# Side chain by side chain: a minibinder for a Brevibacterium transferase

The target is a 4'-phosphopantetheinyl transferase superfamily protein from Brevibacterium.

Target sequence: MNLPPGVTRLTVPCPRRPDVPMWIADLSASITEVPSSQDLSAGSADAALRTRISRQVLAGWLQAPVESVRLDADERGAPLLFVDGAPGPFVSFASSGGLLAIVASDVRLGVDIEARAIRQTATEVAALLHPAEQAAIAQAGPAEQAAVFTQLWVRKEALVKAYGTGLLRDLAADDVTTASGAGASMCLCDVAVPASVLPHEAEGPFHAALCLRG

Starting binder, 92 residues: SEAEVLLRQLDELEAASRERAARNGIPEGSPSFQLRMNLIEAMRRVAEAGDEPVELYSPIKGEPVYVTLDEVLEKPRDKPTFLAFLLFLGEQ

Co-folded model of the target and the binder:
């Protein structure tokens, strides 16, 4: 496997679905390579790095030359993958805390990854969530509230990305306290982030979730 | 324009939020409803400012941050919608 430095491959089992390939990249490990012109089309130096790593990972997985792999975005901002000018598989990306998560599938999907929020942030933002989500956070012991909030947060982001519905969605619109709250057409999965994939400077556990459509 | 699209989406989000609050008996004076409306208004200010940075209060950081519309609209979005705006404020 010709993965870029600092990239680890995982396989995510999802109920009723084939396993989903997932890669987690430590962005600090990939600083020294010169971006290609396709990387530079991403707009900023940080976005260019994420695009370069994502193209390298996906090209290796597809067994295609990197220069044949193009990442674009649709009108709603969802990523589009092209291989030699033809549409490729569905993909989703998320970055937080120096990590980049990449997933790919034959069906539309969304992934999210976040460093655990501090408790004060969790309690302040919880007021914006679905009432059942608020209740789940409030019922957790004080030491667990940040973890409960952050897991609900990544589930909600993964779900919204799998829908592909647009730029904005009301935080209170969905109840993701259970996987069935995602709806019958969605498969929402928590993803364990192993400590072995964390950057040297990482200061806490990461939370992740994956949602598959259909 | 991108700003006009965002402003229309914010209008739709506000209307949906008010309808849900009314349906669930949540008063418009409640802290959670006011926070939601303040975040929507903050995003309108960003959309209306063109290229100028806008000073916003980040409820996640508890401090002021400065944002531009281009930062909010960067594509492909890895944290779309209203959640991306909240997380972006928390990261500034």

The site combines hydrophobic target residues, including Val125, Leu128, Trp153 and Leu168, with charged ones such as Arg50, Glu114 and Asp170. The binder meets it with four helices and a loop.

All structures and binding effects here are computed by a structure prediction model rather than measured. Each step makes one mutation in the binder's top-ranked version so far, the running best.

## Step 1: Arg20Ile

Arg20, in helix 1, forms a salt bridge with target Asp170. What happens when an uncharged isoleucine replaces it?

Prediction: The variant ranks better and becomes the running best. Ile20 lies against target Asp170, Ala172 and Ala173, while binder Ser32 gains a hydrogen bond to the target's Ala127 backbone. A compact hydrophobic group probably suits those alanines well enough to outweigh the lost salt bridge.

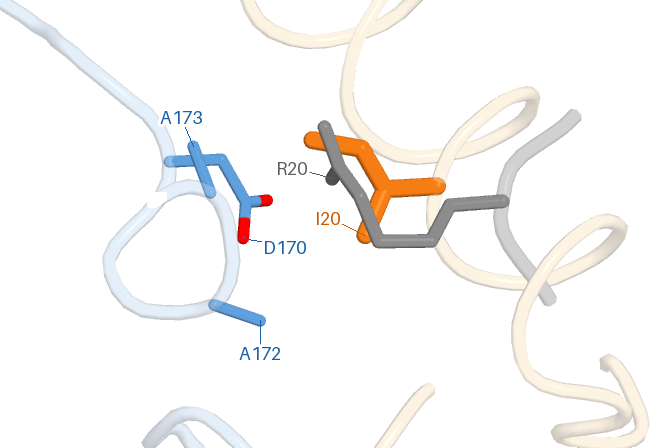
Arg20Ile, with the old side chain gray, the new one orange, and target Asp170, Ala172 and Ala173 blue. Dashes in these pictures mark polar contacts in a single prediction; the text follows the consensus of the predictions, so the two can differ.

## Step 2: Leu13Glu

Leu13, also in helix 1, rests against target Leu168, Arg169 and Asp170. How does glutamate fare here?

Prediction: It is strongly disfavored by the calculation, so leucine stays. The variant cannot be placed reliably, leaving its contacts unknown. Plausibly, it gives up hydrophobic packing while bringing a negative charge toward target Asp170.

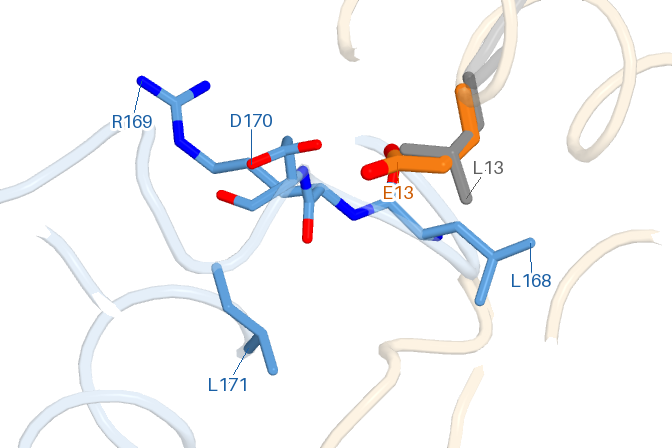
Leu13Glu laid onto the earlier design's pose, beside target Leu168, Arg169, Asp170 and Leu171.

## Step 3: Leu83Gly

In helix 4, Leu83 contacts target Trp153, Glu157 and Leu171. What does removing its side chain do?

Prediction: The modelled interaction gets stronger, and the mutation is kept. Gly83 makes little contact itself, but binder Ile26, Ile60 and Leu87 now reach target Pro131, Glu124 and Val125, respectively. Losing bulk may let the binder settle more closely elsewhere.

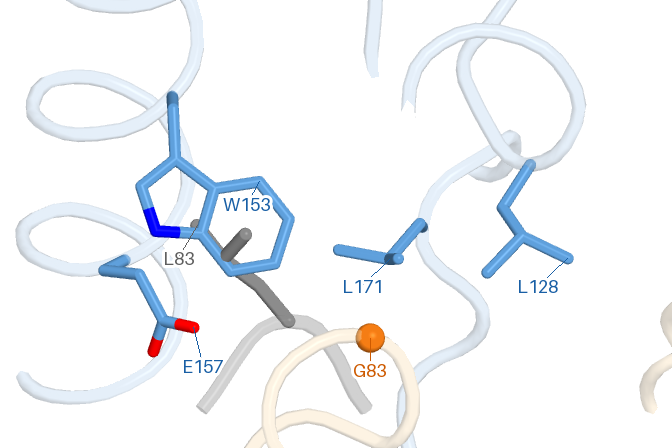
Leu83Gly with target Leu128, Trp153, Glu157 and Leu171.

## Step 4: Pro76Leu

Pro76, in helix 3, only grazes target Ala47 and Thr51. Does leucine change the picture?

Prediction: This mutation is predicted to strengthen binding and carries forward. Leu76 meets target Leu167, while binder Asp78 gains contact with target Ala94 and hydrogen bonds to target Ser95. The hydrophobic pairing probably helps, and removing proline's backbone constraint may help too.

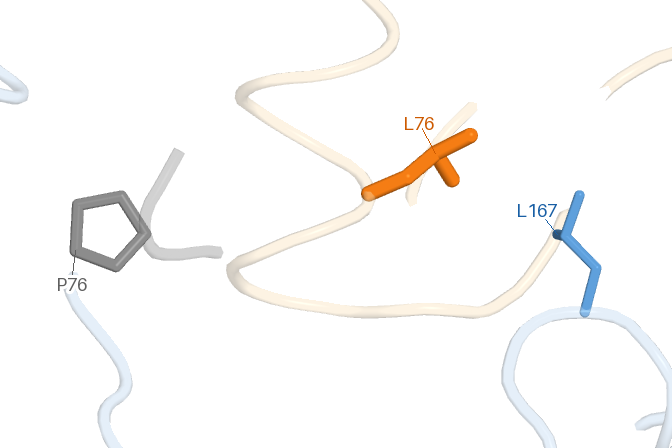
Pro76Leu near target Leu167, with the old binder laid onto the new pose.

## Step 5: Ser32Trp

Ser32, in helix 2, hydrogen-bonds to the backbone of target Ala127. What comes of putting tryptophan there?

Prediction: The design ranks worse, and serine remains. Trp32 loses the hydrogen bond and only brushes the target around Ala127 and Gln134. A salt bridge appears between binder Glu12 and target Arg76, but apparently cannot offset trading a well-placed hydroxyl for a loosely fitting ring.

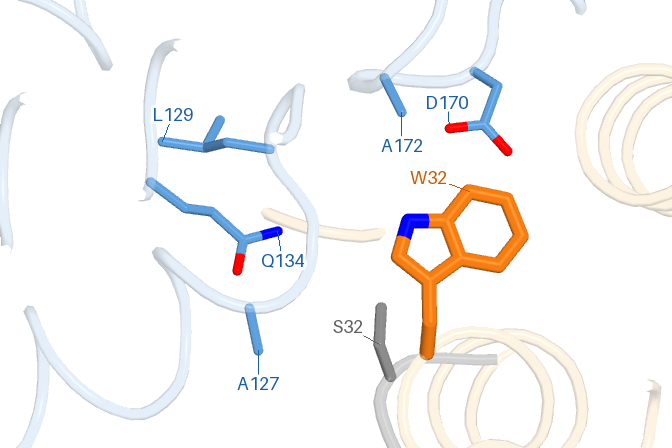
Ser32Trp among target Ala127, Leu129, Gln134, Asp170 and Ala172.

## Step 6: Gln9Met

Gln9, in helix 1, sits against target Leu167. How does the less polar methionine compare?

Prediction: The ranking is about the same, so Gln9 stays. Met9 touches target Arg76 and Leu168 as well as Leu167, and the contacts do not explain why this wider reach brings no gain.

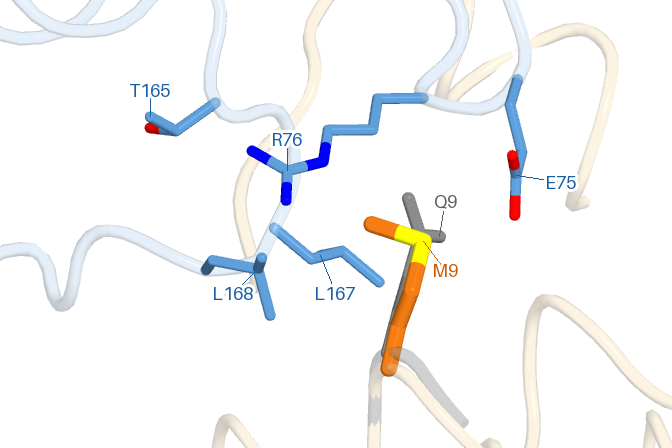
Gln9Met with nearby target residues, including Arg76, Leu167 and Leu168.

## Step 7: Arg77Ala

Arg77, in helix 3, makes glancing contact with target Gly77. Does trimming it to alanine matter?

Prediction: The modelled interaction is essentially unchanged, and arginine is retained. Ala77 is similarly peripheral, although binder Asp78 loses its contact with target Ala94. The long side chain seems to contribute little.

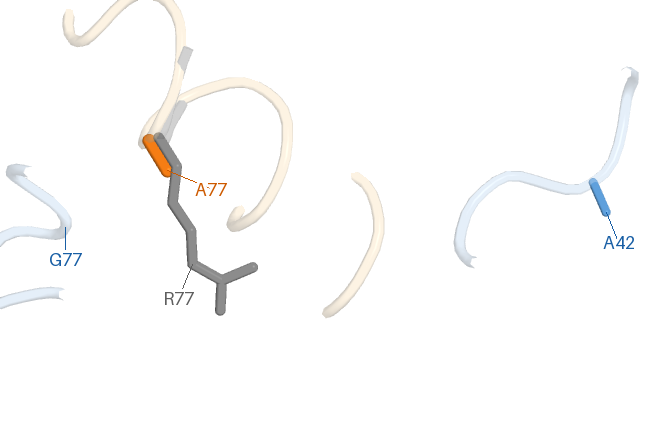
Arg77Ala beside target Ala42 and Gly77.

## Step 8: Leu87Phe

Leu87, in helix 4, lies against target Thr121, Val125 and Trp153. What does an aromatic ring do here?

Prediction: Phenylalanine is favored by the calculation and joins the running best. It keeps those partners and adds target Glu114 and Phe149. Binder Pro59 and Ile60 gain contacts with target Glu124 and Gln120, respectively, while other interactions vanish, including binder Arg8's salt bridge to target Glu75. The benefit may come from this wider rearrangement rather than from the ring's own packing.

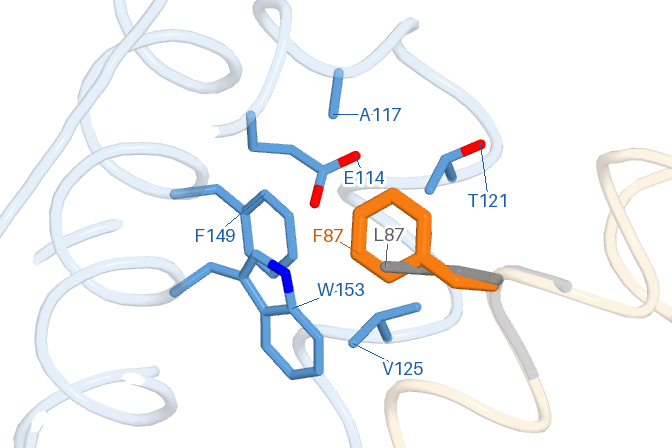
Leu87Phe amid target Glu114, Thr121, Val125, Phe149 and Trp153.

## Step 9: Phe82Leu

Phe82, also in helix 4, contacts target Leu128, Asp170 and Leu171. What follows from shrinking it to leucine?

Prediction: The variant ranks better and is adopted. Leu82 only skims target Leu128 and Leu167, but binder Asp78 regains a hydrogen bond to target Ser95, and binder Lys79 meets target Glu157. The smaller residue may give these neighbors room to engage.

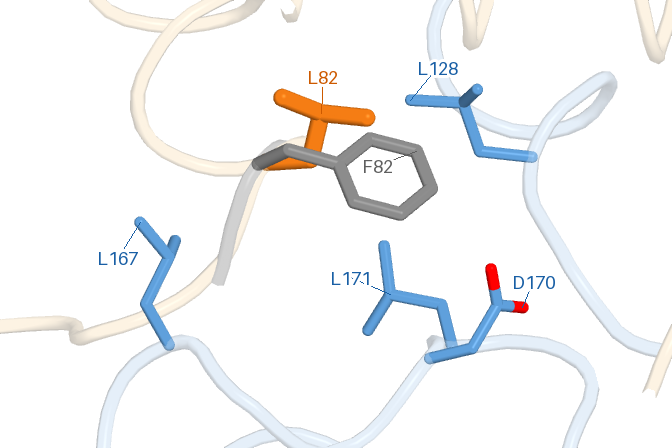
Phe82Leu with target Leu128, Leu167, Asp170 and Leu171.

## Step 10: Glu74Tyr

Glu74, in helix 3, hydrogen-bonds to target Ser44 and forms a salt bridge with target Arg50. How does tyrosine compare?

Prediction: The calculation has no clear preference, so glutamate stays. Tyr74 leans on target Ala47 and hydrogen-bonds to target Arg50. Binder Asp78 now pairs with that arginine but loses a hydrogen bond to target Ser95, an exchange that seems to matter little.

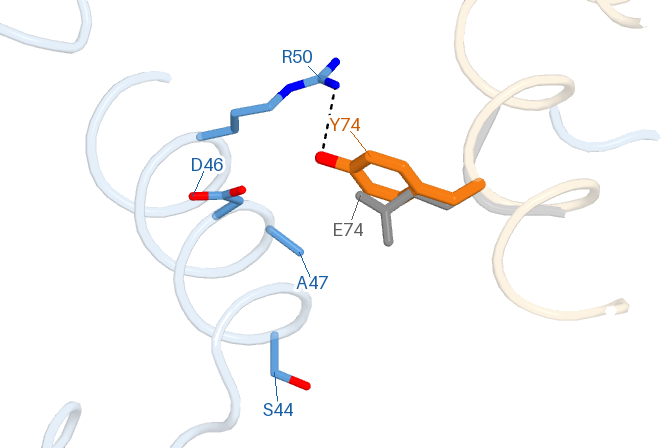
Glu74Tyr beside target Ser44, Asp46, Ala47 and Arg50.

## Step 11: Glu74Ser

What if a short serine replaces Glu74 opposite its target partners, Ser44 and Arg50?

Prediction: The design ranks about level and is set aside. Ser74 has no consistent target contact, while binder Gln9 picks up target Leu167. Glutamate's polar interactions appear dispensable.

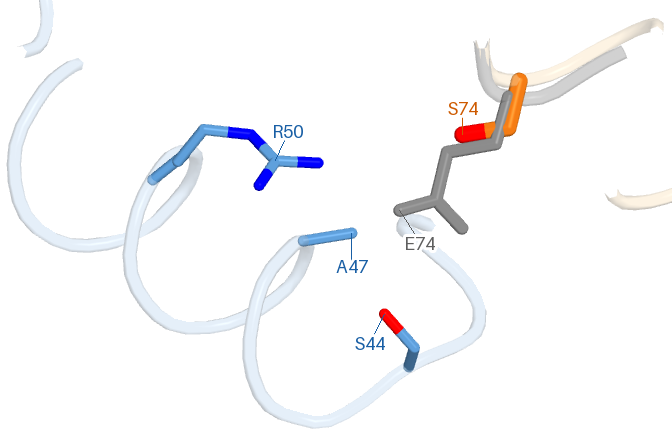
Glu74Ser with target Ser44, Ala47 and Arg50.

## Step 12: Glu12Arg

Glu12, in helix 1, rests on target Leu168. What does reversing its charge do?

Prediction: Predicted binding hardly changes, and Glu12 remains. Arg12 keeps that contact but approaches the target's positively charged Arg76. Binder Gln9 gains packing and a hydrogen bond with target Leu167, possibly offsetting any repulsion.

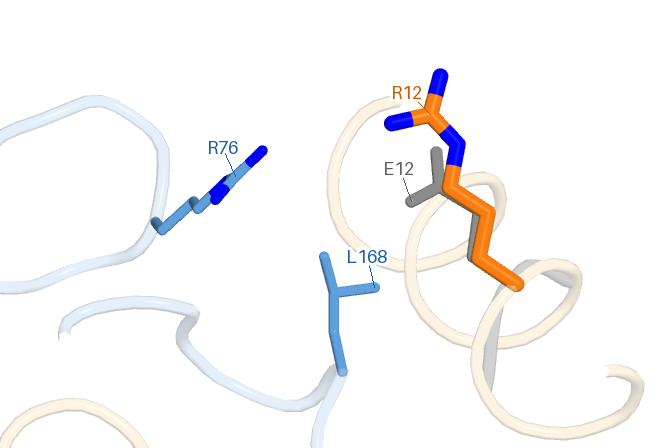
Glu12Arg near target Arg76 and Leu168.

## Step 13: Glu74Leu

Glu74's links to target Ser44 and Arg50 are polar. How does a purely hydrophobic side chain fare?

Prediction: Leucine roughly ties with the running best and is not kept. Leu74 just grazes target Ala47, and binder Asp78 loses a hydrogen bond to target Ser95. This position seems to tolerate very different chemistries.

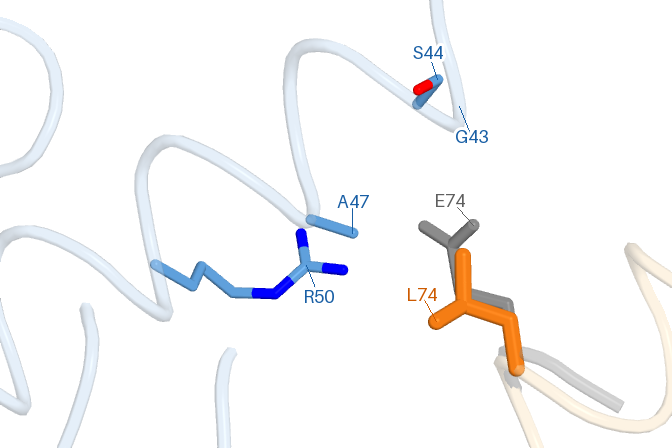
Glu74Leu alongside target Gly43, Ser44, Ala47 and Arg50.

## Step 14: Phe87Gly

In helix 4, Phe87 now contacts target Glu114, Thr121, Val125 and Trp153. What happens without its side chain?

Prediction: The modelled interaction holds about steady, and phenylalanine stays. Gly87 scarcely reaches target Val125, and binder Ala84 loses target Trp153. However, binder Met43 meets target Leu167, binder Lys79 engages target Ser95 and Glu114, and binder Glu91 no longer sits near Glu114's like charge. These shifts may compensate for the missing ring.

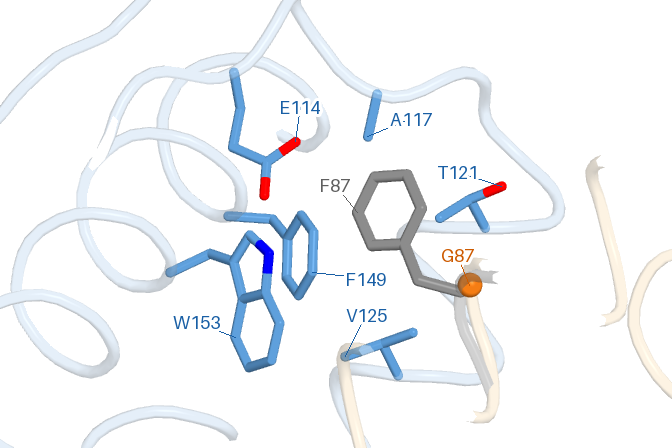
Phe87Gly among target Glu114, Thr121, Val125, Phe149 and Trp153.

## Step 15: Leu10Ile

Leu10, in helix 1, sits against target Leu167. Does moving the side chain's branch point matter?

Prediction: The ranking barely moves, so leucine is retained. Ile10 has only faint contact, but binder Gln9 and Met43 take up target Leu167. This may balance other losses, including binder Gln9 and Glu12 leaving target Leu168.

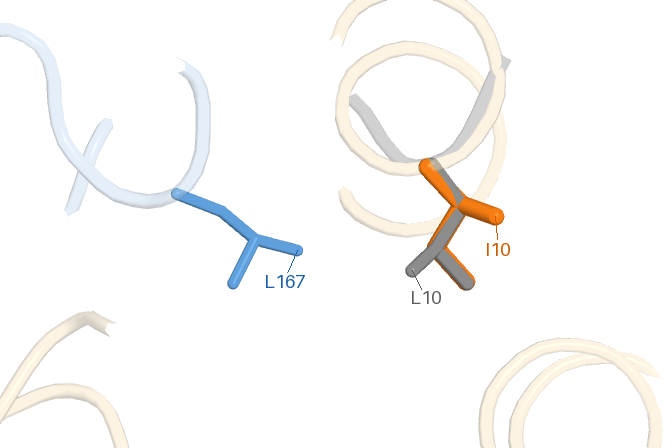
Leu10Ile next to target Leu167.

## The overall best: Arg20Ile, Pro76Leu, Phe82Leu, Leu83Gly and Leu87Phe

The design from step 9 ranks far better than the start, and its interface is predicted with confidence.

Final sequence: SEAEVLLRQLDELEAASREIAARNGIPEGSPSFQLRMNLIEAMRRVAEAGDEPVELYSPIKGEPVYVTLDEVLEKLRDKPTLGAFLFFLGEQ

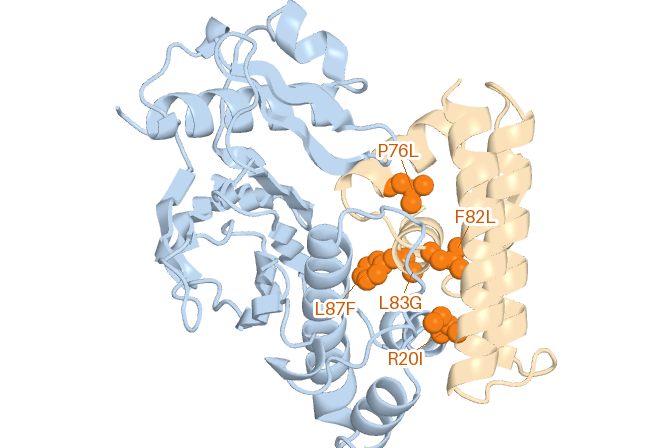
The final complex, with the target pale blue, the binder pale orange and side chains that differ from the start as orange spheres.

## What this target wants from a binder

The predictions favor hydrophobic side chains at binder positions 13, 20 and 76, facing the target stretch from Leu167 to Ala173. Polar contacts accompany them: binder Ser32 and Arg36 hydrogen-bond to the target backbone at Ala127 and Leu128, and Arg36 pairs with target Asp170. Binder residues 78 to 81 engage target Ser95, Asp112, Glu114, Glu157 and Lys161, although neither they nor Arg36 are tested by mutation.

In helix 4, the calculation prefers less bulk at positions 82 and 83. At 87, phenylalanine outranks leucine, yet glycine does about as well as phenylalanine, so size alone is no guide. Positions 9, 10, 12, 74 and 77 tolerate the replacements tried.

The changes to avoid are a negative charge at 13 and a bulky ring at 32. More broadly, a mutation is best judged across the whole modelled interface, since a residue can lose its own contacts while its neighbors gain theirs.